# Mutations in an antibody Fv against an oyster PiggyBac-derived protein

The target was a PiggyBac transposable element-derived protein domain-containing protein from Ostreidae, possibly a single domain of it.

Target sequence: MDKLESLANTIGGTSGAGQLDRGNGKIVNWSFKGQLMGFEWKYIGICVDQATGETATAVKQSRAGSIEHSMRDLFQRLAARNAL

Starting Fv, numbered sequentially along each chain: VH: EVQLVESGAEVKKPGASVKVSCKASGYTFTSYSIHWVRQAPGQRLEWMGWIDPDDGDTKYSQKFQDRVTITRDTSASTAYMELSSLRSEDTAIYYCARIGLVDEDDGGYTVKKLKDYWGQGTLVTVSS VL: QSALTQPASVSGSPGQSITISCTGTSSDFENYGSISWFQQHPGKAPKLMLYDVSKRLSGVSSRFSGSKSGNTASLTISGLQAEDEADYYCSSENEDNILVFGGGTKLTVL

The predicted pose of the binder on its target:
């Protein structure tokens, strides 16, 4: 939790991607892409679980927020399937 | 309908702090960022920062980043701007603003239109 | 650190067209910036008029138009009216969500 938040706070640029081991070698691919949405830049975060193919997205004002919210939603989806 | 109502005028001495509130109504508070903008008498607009009320994320202008703190209370639908170590140059009107895309129904389709809403402004006077 | 330069004042007569310039000093303005224009009458809060260079908000007269070339954005007001007398500010927001206002231009209608 704190590690993901700290990593997300150091990310720069208009797009980025990386991985998170969610335990026992189960990998989540995360990415973000910036887009002008009216007045403001916003970031579209996407997280994909390699093992299950489950995917979640979030649109937030910050890079870190887009990843954190999409990851949180992904874990909720995995929990709903008993796939954590 | 959408309203941003700011706290009343304040008179402060140099070195003090001020905390201005911005109470939102008429919309889902956590769905839109709040900007803080100030204007000294006869001077330009200055952007101070924004907050995303959903998660409390903030960004600050480099000029103010060491003296400004922007927060929110989601249960009160209220954003706050606190400026510390006040100087006479901080005498200004402080505005909160919501600027964002709003979904509108147009002939069975949803379209996005940009809307801006401003608080009435809060005069902060810093004098000896 | 982007800076936006505007002329301090512009004047015109009723019915004329005028243009207010807004010049950025960094590649962020040129490549990534969202360019917006605000109008402010004395004693009132600013009002957003245009965003994304040329898009007007609902209720904004088509007499207001915007354009951008290189690192200069322009607000053009045609058919000047007395009510257009106000201060005008450009703004931009970069990829790091840093917003900046220009210095403002006082428009006088003579």
């Amino acid at each position: 939790m704190d590690k993901l938040e700290s990593l997300a706070n150091t990310i720069g640029g208009t797009s980025g991607a990386g991985q998170l081991d969610r335990g026992n070698g189960k990998i989540v691919n995360w990415s973000f892409k910036g887009q002008l949405m009216g007045f403001e830049w916003k970031y579209i975060g996407i997280c994909v679980d390699q093992a299950t193919g489950e995917t979640a997205t979030a649109v937030k004002q910050s890079r870190a927020g887009s990843i954190e919210h999409s990851m949180r939603d992904l874990f909720q989806r995995l929990a709903a399937r008993n796939a954590l | 309908e959408v309203q941003l109502v700011e706290s009343g005028a304040e008179v402060k001495k140099p070195g003090a702090s001020v905390k201005v509130s911005c109470k939102a109504s008429g919309y889902t508070f956590t769905s839109y960022s709040i900007h803080w903008v100030r204007q000294a008498p006869g001077q330009r607009l200055e952007w101070m920062g924004w907050i995303d009320p959903d998660d409390g994320d903030t960004k600050y202008s480099q000029k103010f980043q060491d003296r400004v703190t922007i927060t929110r209370d989601t249960s009160a639908s209220t954003a706050y701007m606190e400026l510390s170590s006040l100087r006479s140059e901080d005498t200004a009107i402080y505005y909160c603003a919501r600027i964002g895309l709003v979904d509108e129904d147009d002939g069975g389709y949803t379209v996005k239109k940009l809307k801006d809403y401003w608080g009435q402004g809060t005069l902060v006077t810093v004098s000896s | 650190q982007s800076a936006l330069t505007q002329p301090a004042s512009v004047s015109g007569s009723p019915g004329q067209s005028i243009t207010i310039s807004c010049t950025g000093t960094s590649s962020d303005f040129e490549n990534y910036g969202s360019i917006s224009w605000f109008q402010q009458h004395p004693g009132k809060a600013p009002k957003l008029m245009l965003y994304d260079v040329s898009k007007r908000l609902s209720g904004v007269s088509s007499r207001f138009s915007g354009s951008k070339s290189g690192n200069t954005a322009s607000l053009t007001i045609s058919g000047l009216q007395a009510e257009d007398e106000a201060d005008y500010y450009c703004s931009s927001e970069n990829e790091d969500n840093i917003l900046v206002f220009g210095g403002g231009t006082k428009l006088t209608v003579l």

Binding was never measured, and every structure and outcome below is a computed prediction.

## CDR-L3 and the heavy-chain loops

In the first round, VL Glu95Phe ranked better than the starting design. This CDR-L3 residue kept its contact with target Thr14 and its backbone hydrogen bond to Tyr43, and now also lay against Trp41. A phenyl ring probably suited the neighboring indole better than a carboxylate did. New packing appeared elsewhere too, including VL Glu93 against target Trp41 and VL Leu48 against target Phe39. The mutation was carried forward.

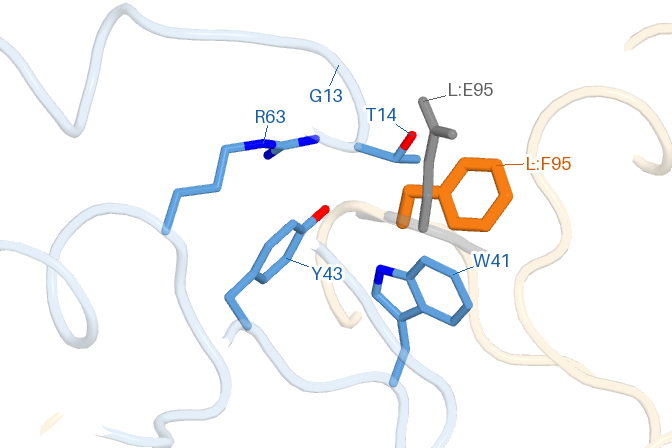
VL Glu95Phe beside target Thr14, Trp41 and Tyr43, with the old side chain in gray, the new one in orange and target residues in blue. Each close-up shows one of several predicted models, with close polar atoms joined by dashes; the description keeps to bonds found in a majority of the models.

VH Asp52Ser, in CDR-H2, scored far below the best design so far. The aspartate had formed a salt bridge with target Lys60, whereas the serine variant could not be placed on the target with confidence. Serine is short and neutral, so the lost charge pairing was a likely cause.

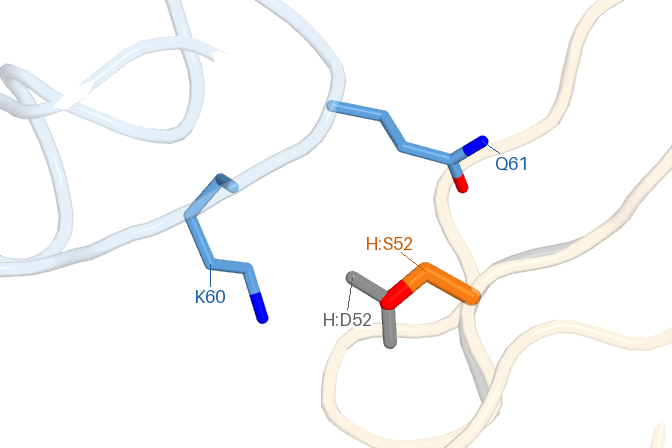
VH Asp52Ser, laid onto the earlier design's pose, with target Lys60 and Gln61.

Round 3 introduced VH Ile99Tyr, which was expected to hurt binding. Both side chains at this CDR-H3 position rested against target Phe39, but with tyrosine, VL Glu93 no longer packed against target Glu40. The polar hydroxyl may have been hard to accommodate in this nonpolar region.

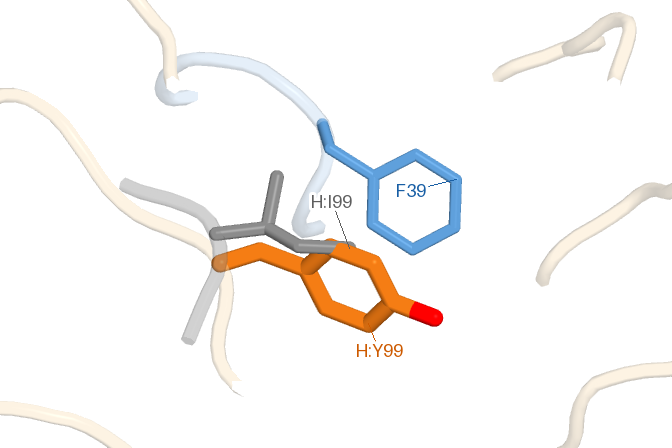
VH Ile99Tyr next to target Phe39.

VH Ile99Phe ranked level with the best design so far, and isoleucine was retained. The contact with target Phe39 persisted. Because phenylalanine is tyrosine without the hydroxyl, the comparison suggested that the site had room for a ring and that the hydroxyl had caused the previous setback.

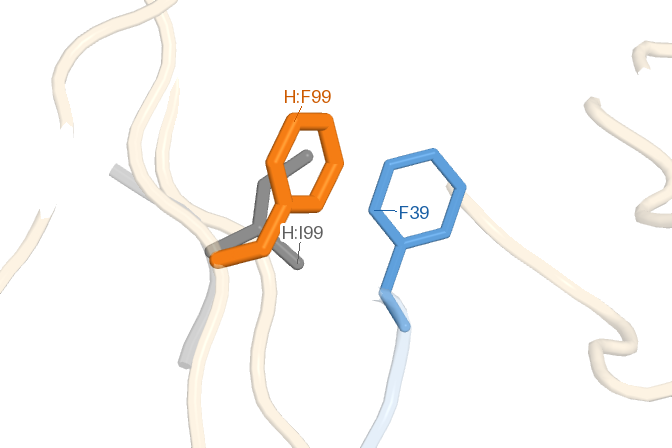
VH Ile99Phe next to target Phe39.

Also in CDR-H3, VH Leu114Tyr was predicted to diminish binding sharply. Leucine had fitted against target Gly38 and Phe39, and with tyrosine no reliable arrangement of the complex emerged. The space probably matched leucine too closely to accept a longer, rigid side chain with a polar tip.

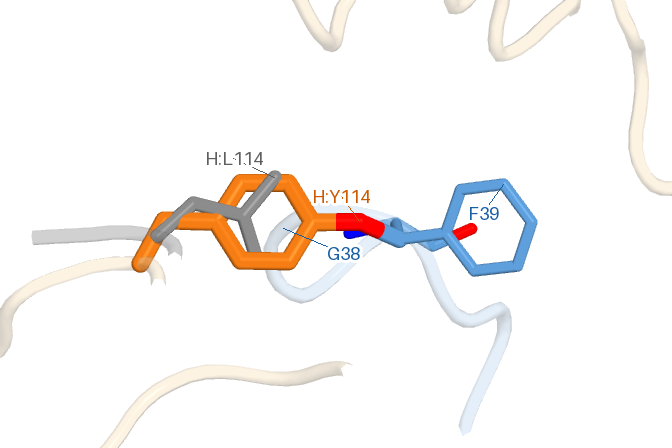
VH Leu114Tyr with target Gly38 and Phe39.

## The polar surface around target Lys60 and Gln61

VH Asp57Gln, in CDR-H2, ranked worse than the best design so far. Glutamine preserved the hydrogen bond to target Ser62 and added one to the backbone of Gly65, so the contacts did not explain the decline. Removing a negative charge near target Lys60 and Arg63 may have cost more than the new bond returned.

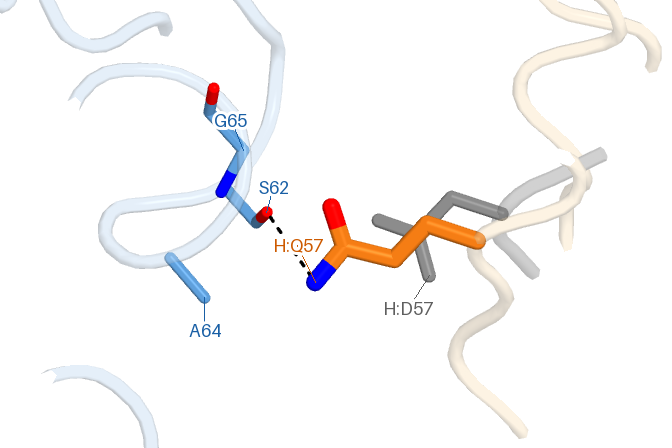
VH Asp57Gln with target Ser62, Ala64 and Gly65.

In round 7, VH Asp55Ser scored far below the best design so far. This CDR-H2 aspartate had made a salt bridge with target Lys60 while also hydrogen bonding to and packing against His69 in a target helix. With serine, the binding mode became uncertain, plausibly because a small neutral side chain could not serve both partners.

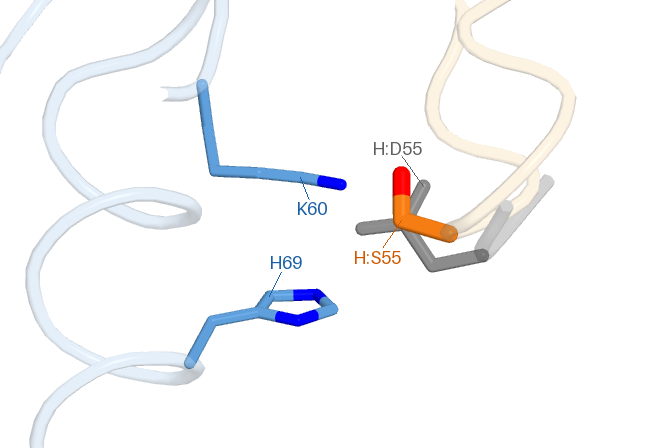
VH Asp55Ser, superimposed on the earlier design's pose, with target Lys60 and His69.

VH Trp50Gln left the ranking essentially unchanged and was not adopted. The CDR-H2 tryptophan had lain against target Gln61, whereas glutamine only grazed Gln61 and Glu40. Target Gln61 changed partners: it lost hydrogen bonds from VH Ser33 and VL Asn97, but gained packing and hydrogen bonds from VH Asp57. These gains may have offset the losses.

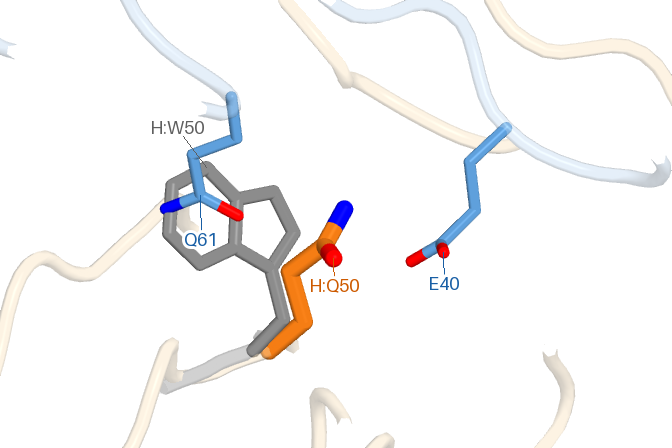
VH Trp50Gln with target Glu40 and Gln61.

In CDR-H1, VH Ser33His was expected to hurt binding severely. Serine had hydrogen bonded to target Gln61, and the histidine variant yielded no dependable model of the complex. Histidine can also form hydrogen bonds, so the bulk or geometry of its ring was the more likely obstacle.

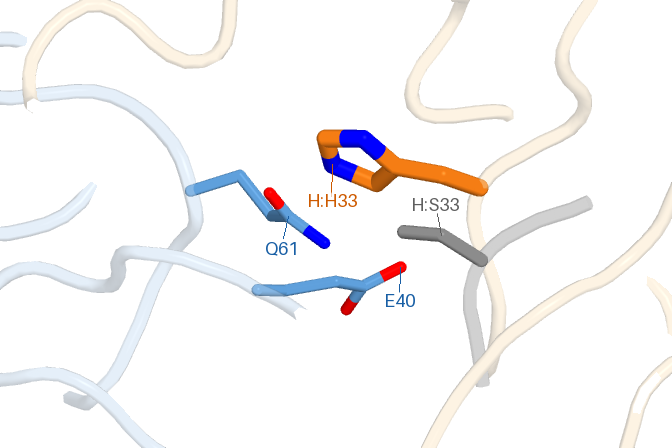
VH Ser33His with target Glu40 and Gln61.

VL Asn97Asp, in CDR-L3, ranked far worse than the best design so far. Asparagine had hydrogen bonded to the backbone of target Trp41 and Gln61 and packed against Gln61. With aspartate, the Fv's position on the target was poorly defined. The two side chains have nearly the same shape, which pointed to the new charge: a carboxylate would be unfavorable near backbone carbonyls and in an already acidic loop.

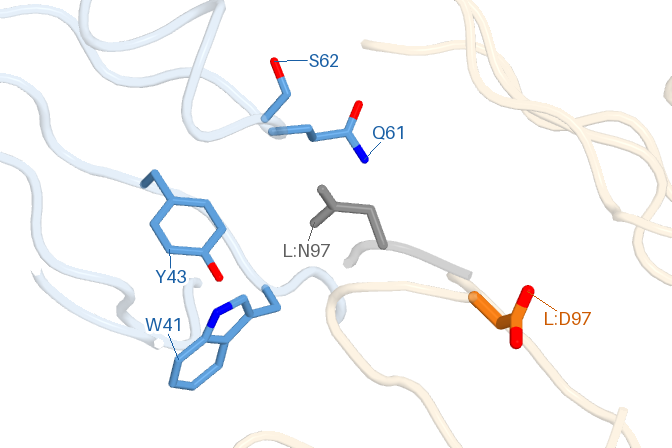
VL Asn97Asp, overlaid on the earlier design's pose, with target Trp41, Tyr43, Gln61 and Ser62.

Round 11 tested VH Asp52Glu, which was predicted to boost binding. Glutamate kept the salt bridge with target Lys60, added packing against Lys60 and Gln61, and hydrogen bonded to the Gln61 backbone. The extra methylene apparently extended the side chain's reach while preserving its charge. This variant became the best design so far.

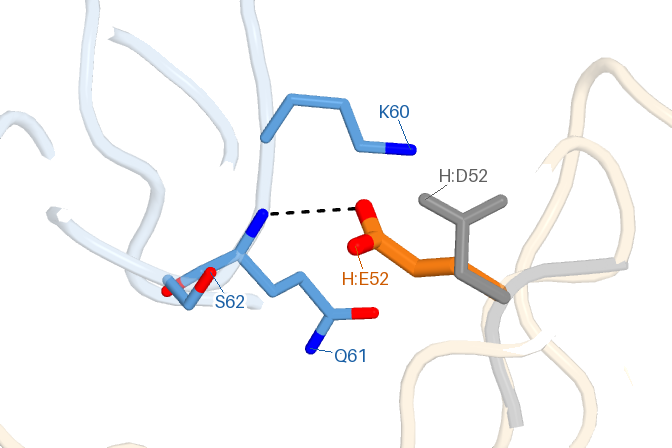
VH Asp52Glu with target Lys60, Gln61 and Ser62.

## Target Phe39 and the neighboring polar sites

VL Leu99Phe scored above the best design so far and was kept. The CDR-L3 side chain packed against target Phe39 both before and after, while VL Leu48 lost its contact with that ring. The contacts therefore offered no clear explanation, although a larger aromatic face may have filled the space beside Phe39 more closely.

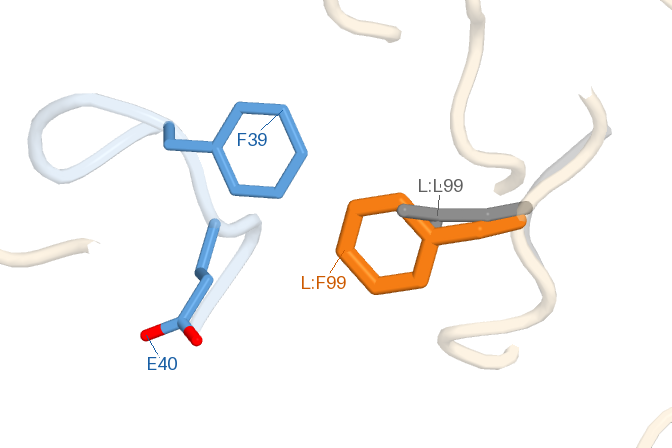
VL Leu99Phe with target Phe39 and Glu40.

VH Ser33Thr made no appreciable difference to the ranking, so serine stayed. Threonine maintained the hydrogen bond to target Gln61. Together with the histidine result, this suggested that the position called for a small hydroxyl-bearing residue, with room for an extra methyl group but not a ring.

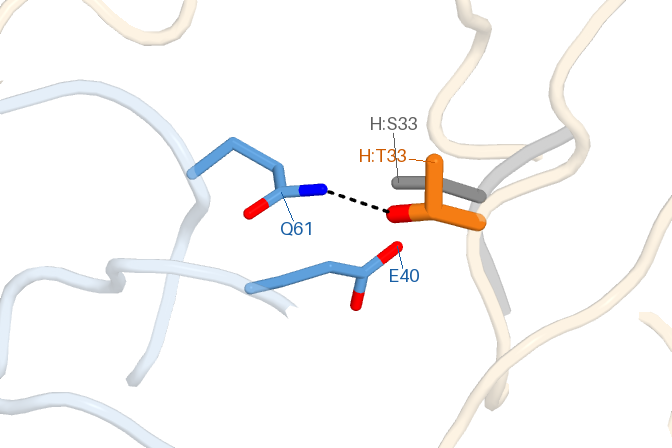
VH Ser33Thr with target Glu40 and Gln61.

In round 14, VL Phe99Asn was predicted to diminish binding greatly. Phenylalanine had packed against target Phe39, but asparagine made only marginal contact. The order at this position, phenylalanine above leucine and asparagine far below phenylalanine, was consistent with a need for a large nonpolar surface.

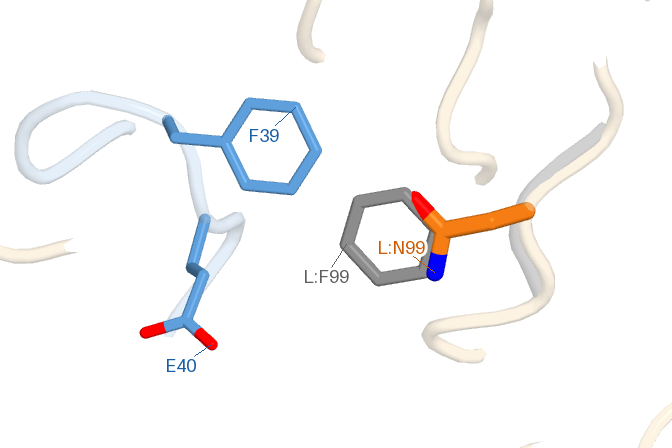
VL Phe99Asn with target Phe39 and Glu40.

VL Asn97Gly ranked better and became the best design so far. Glycine gave up the hydrogen bonds to the backbone of target Trp41 and Gln61, along with the packing on Gln61, and made no persistent contact of its own. The contacts could not account for the gain, but glycine may have relieved crowding or strain in CDR-L3. Since these bonds proved dispensable, the earlier aspartate result more likely reflected its charge than their loss.

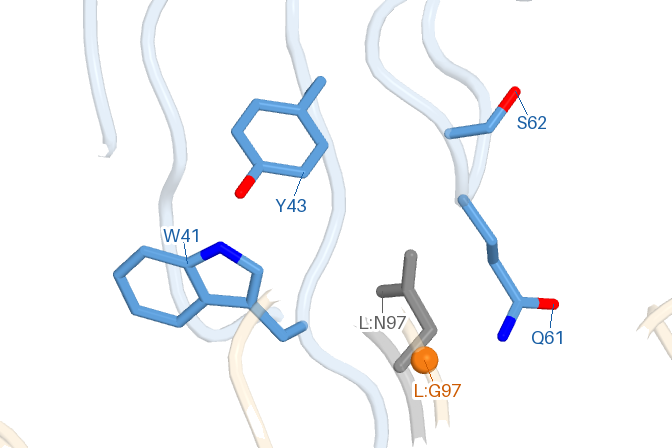
VL Asn97Gly with target Trp41, Tyr43, Gln61 and Ser62.

VH Leu101Ala, in CDR-H3, scored far below the best design so far. Leucine had covered target Met37 and Gly38, whereas alanine had no lasting contact with the target. The Fv shifted, separating VH Leu114 from target Phe39 and VL Phe99 from target Glu40. Leu101 thus appeared to help hold the neighboring contacts in place.

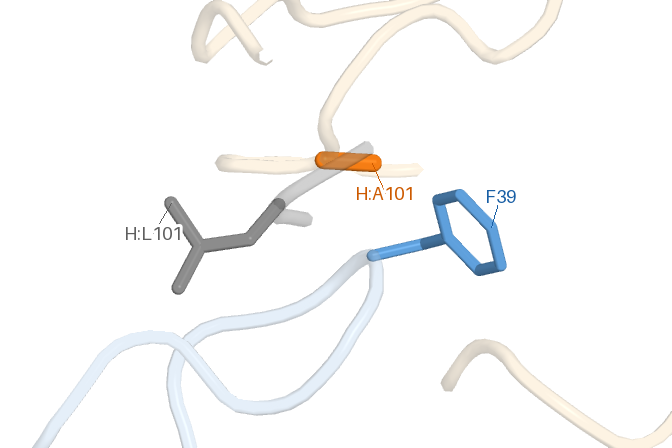
VH Leu101Ala with target Phe39, the old binder laid onto the new pose.

VH Leu114Gly was expected to hurt binding substantially. The packing against target Gly38 and Phe39 disappeared, and the Fv adopted a different orientation. Removing the side chain probably left a gap and loosened CDR-H3. As tyrosine had also fared badly, the site seemed to require a nonpolar residue of about leucine's size.

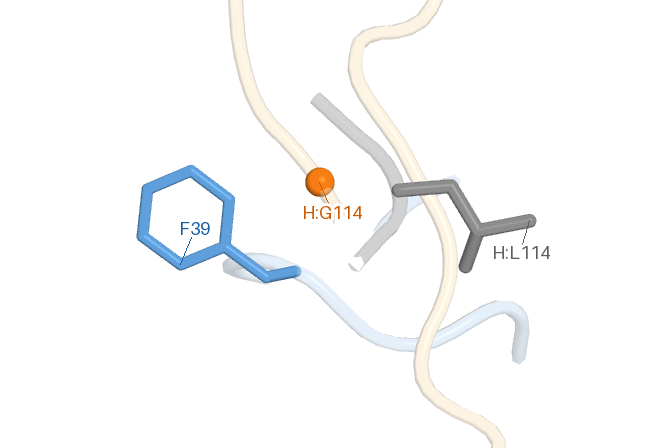
VH Leu114Gly with target Phe39, the old binder superimposed on the new pose.

VH Glu52Met ranked far worse than the best design so far. Glutamate had supplied the salt bridge to target Lys60, packing on Lys60 and Gln61, and a hydrogen bond to the Gln61 backbone. With methionine, no trustworthy binding mode was found. Methionine has similar reach but no charge, so the series at this position implied that length helped only when it carried a carboxylate.

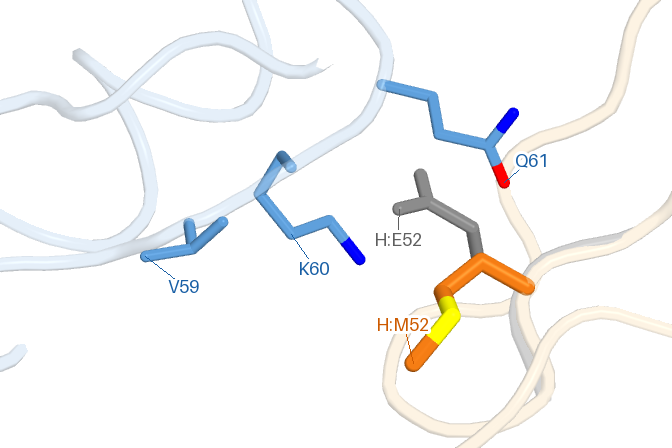
VH Glu52Met, laid onto the earlier design's pose, with target Val59, Lys60 and Gln61.

## The resulting design and the target's preferences

The best design overall carried VH Asp52Glu + VL Glu95Phe + VL Asn97Gly + VL Leu99Phe. It ranked far better than the starting design, and its interface was predicted with confidence.

Final Fv: VH: EVQLVESGAEVKKPGASVKVSCKASGYTFTSYSIHWVRQAPGQRLEWMGWIEPDDGDTKYSQKFQDRVTITRDTSASTAYMELSSLRSEDTAIYYCARIGLVDEDDGGYTVKKLKDYWGQGTLVTVSS VL: QSALTQPASVSGSPGQSITISCTGTSSDFENYGSISWFQQHPGKAPKLMLYDVSKRLSGVSSRFSGSKSGNTASLTISGLQAEDEADYYCSSENFDGIFVFGGGTKLTVL

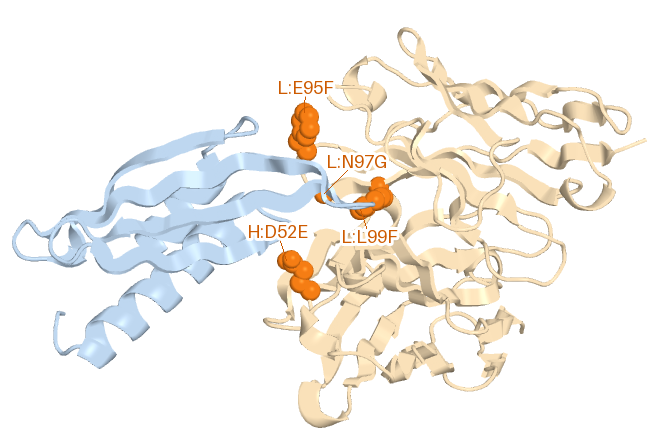
The final complex, with the target in pale blue, the Fv in pale orange and the side chains that differ from the start as orange spheres.

The predictions favored a close-fitting nonpolar enclosure for target Met37, Gly38 and Phe39. This meant leucine at VH 101 and VH 114, isoleucine or phenylalanine at VH 99, and phenylalanine at VL 99. Phenylalanine was also preferred at VL 95, against target Thr14 and Trp41.

Around target Lys60, Ser62 and His69, they favored an acidic CDR-H2, with glutamate at VH 52 and aspartate at VH 55 and VH 57. Target Gln61 was suited by serine or threonine at VH 33, accepted tryptophan or glutamine at VH 50, and was best paired with glycine at VL 97. Other contacts, including VH His35 with target Glu40, VH Asp54 with Lys60 and VL Asp96 with Arg63, persisted but were not tested by mutation.

The changes to avoid, according to the predictions, were shrinking the CDR-H3 leucines, placing tyrosine or a small polar residue against target Phe39, neutralizing the tested CDR-H2 acids, putting a ring at VH 33, and adding a negative charge at VL 97.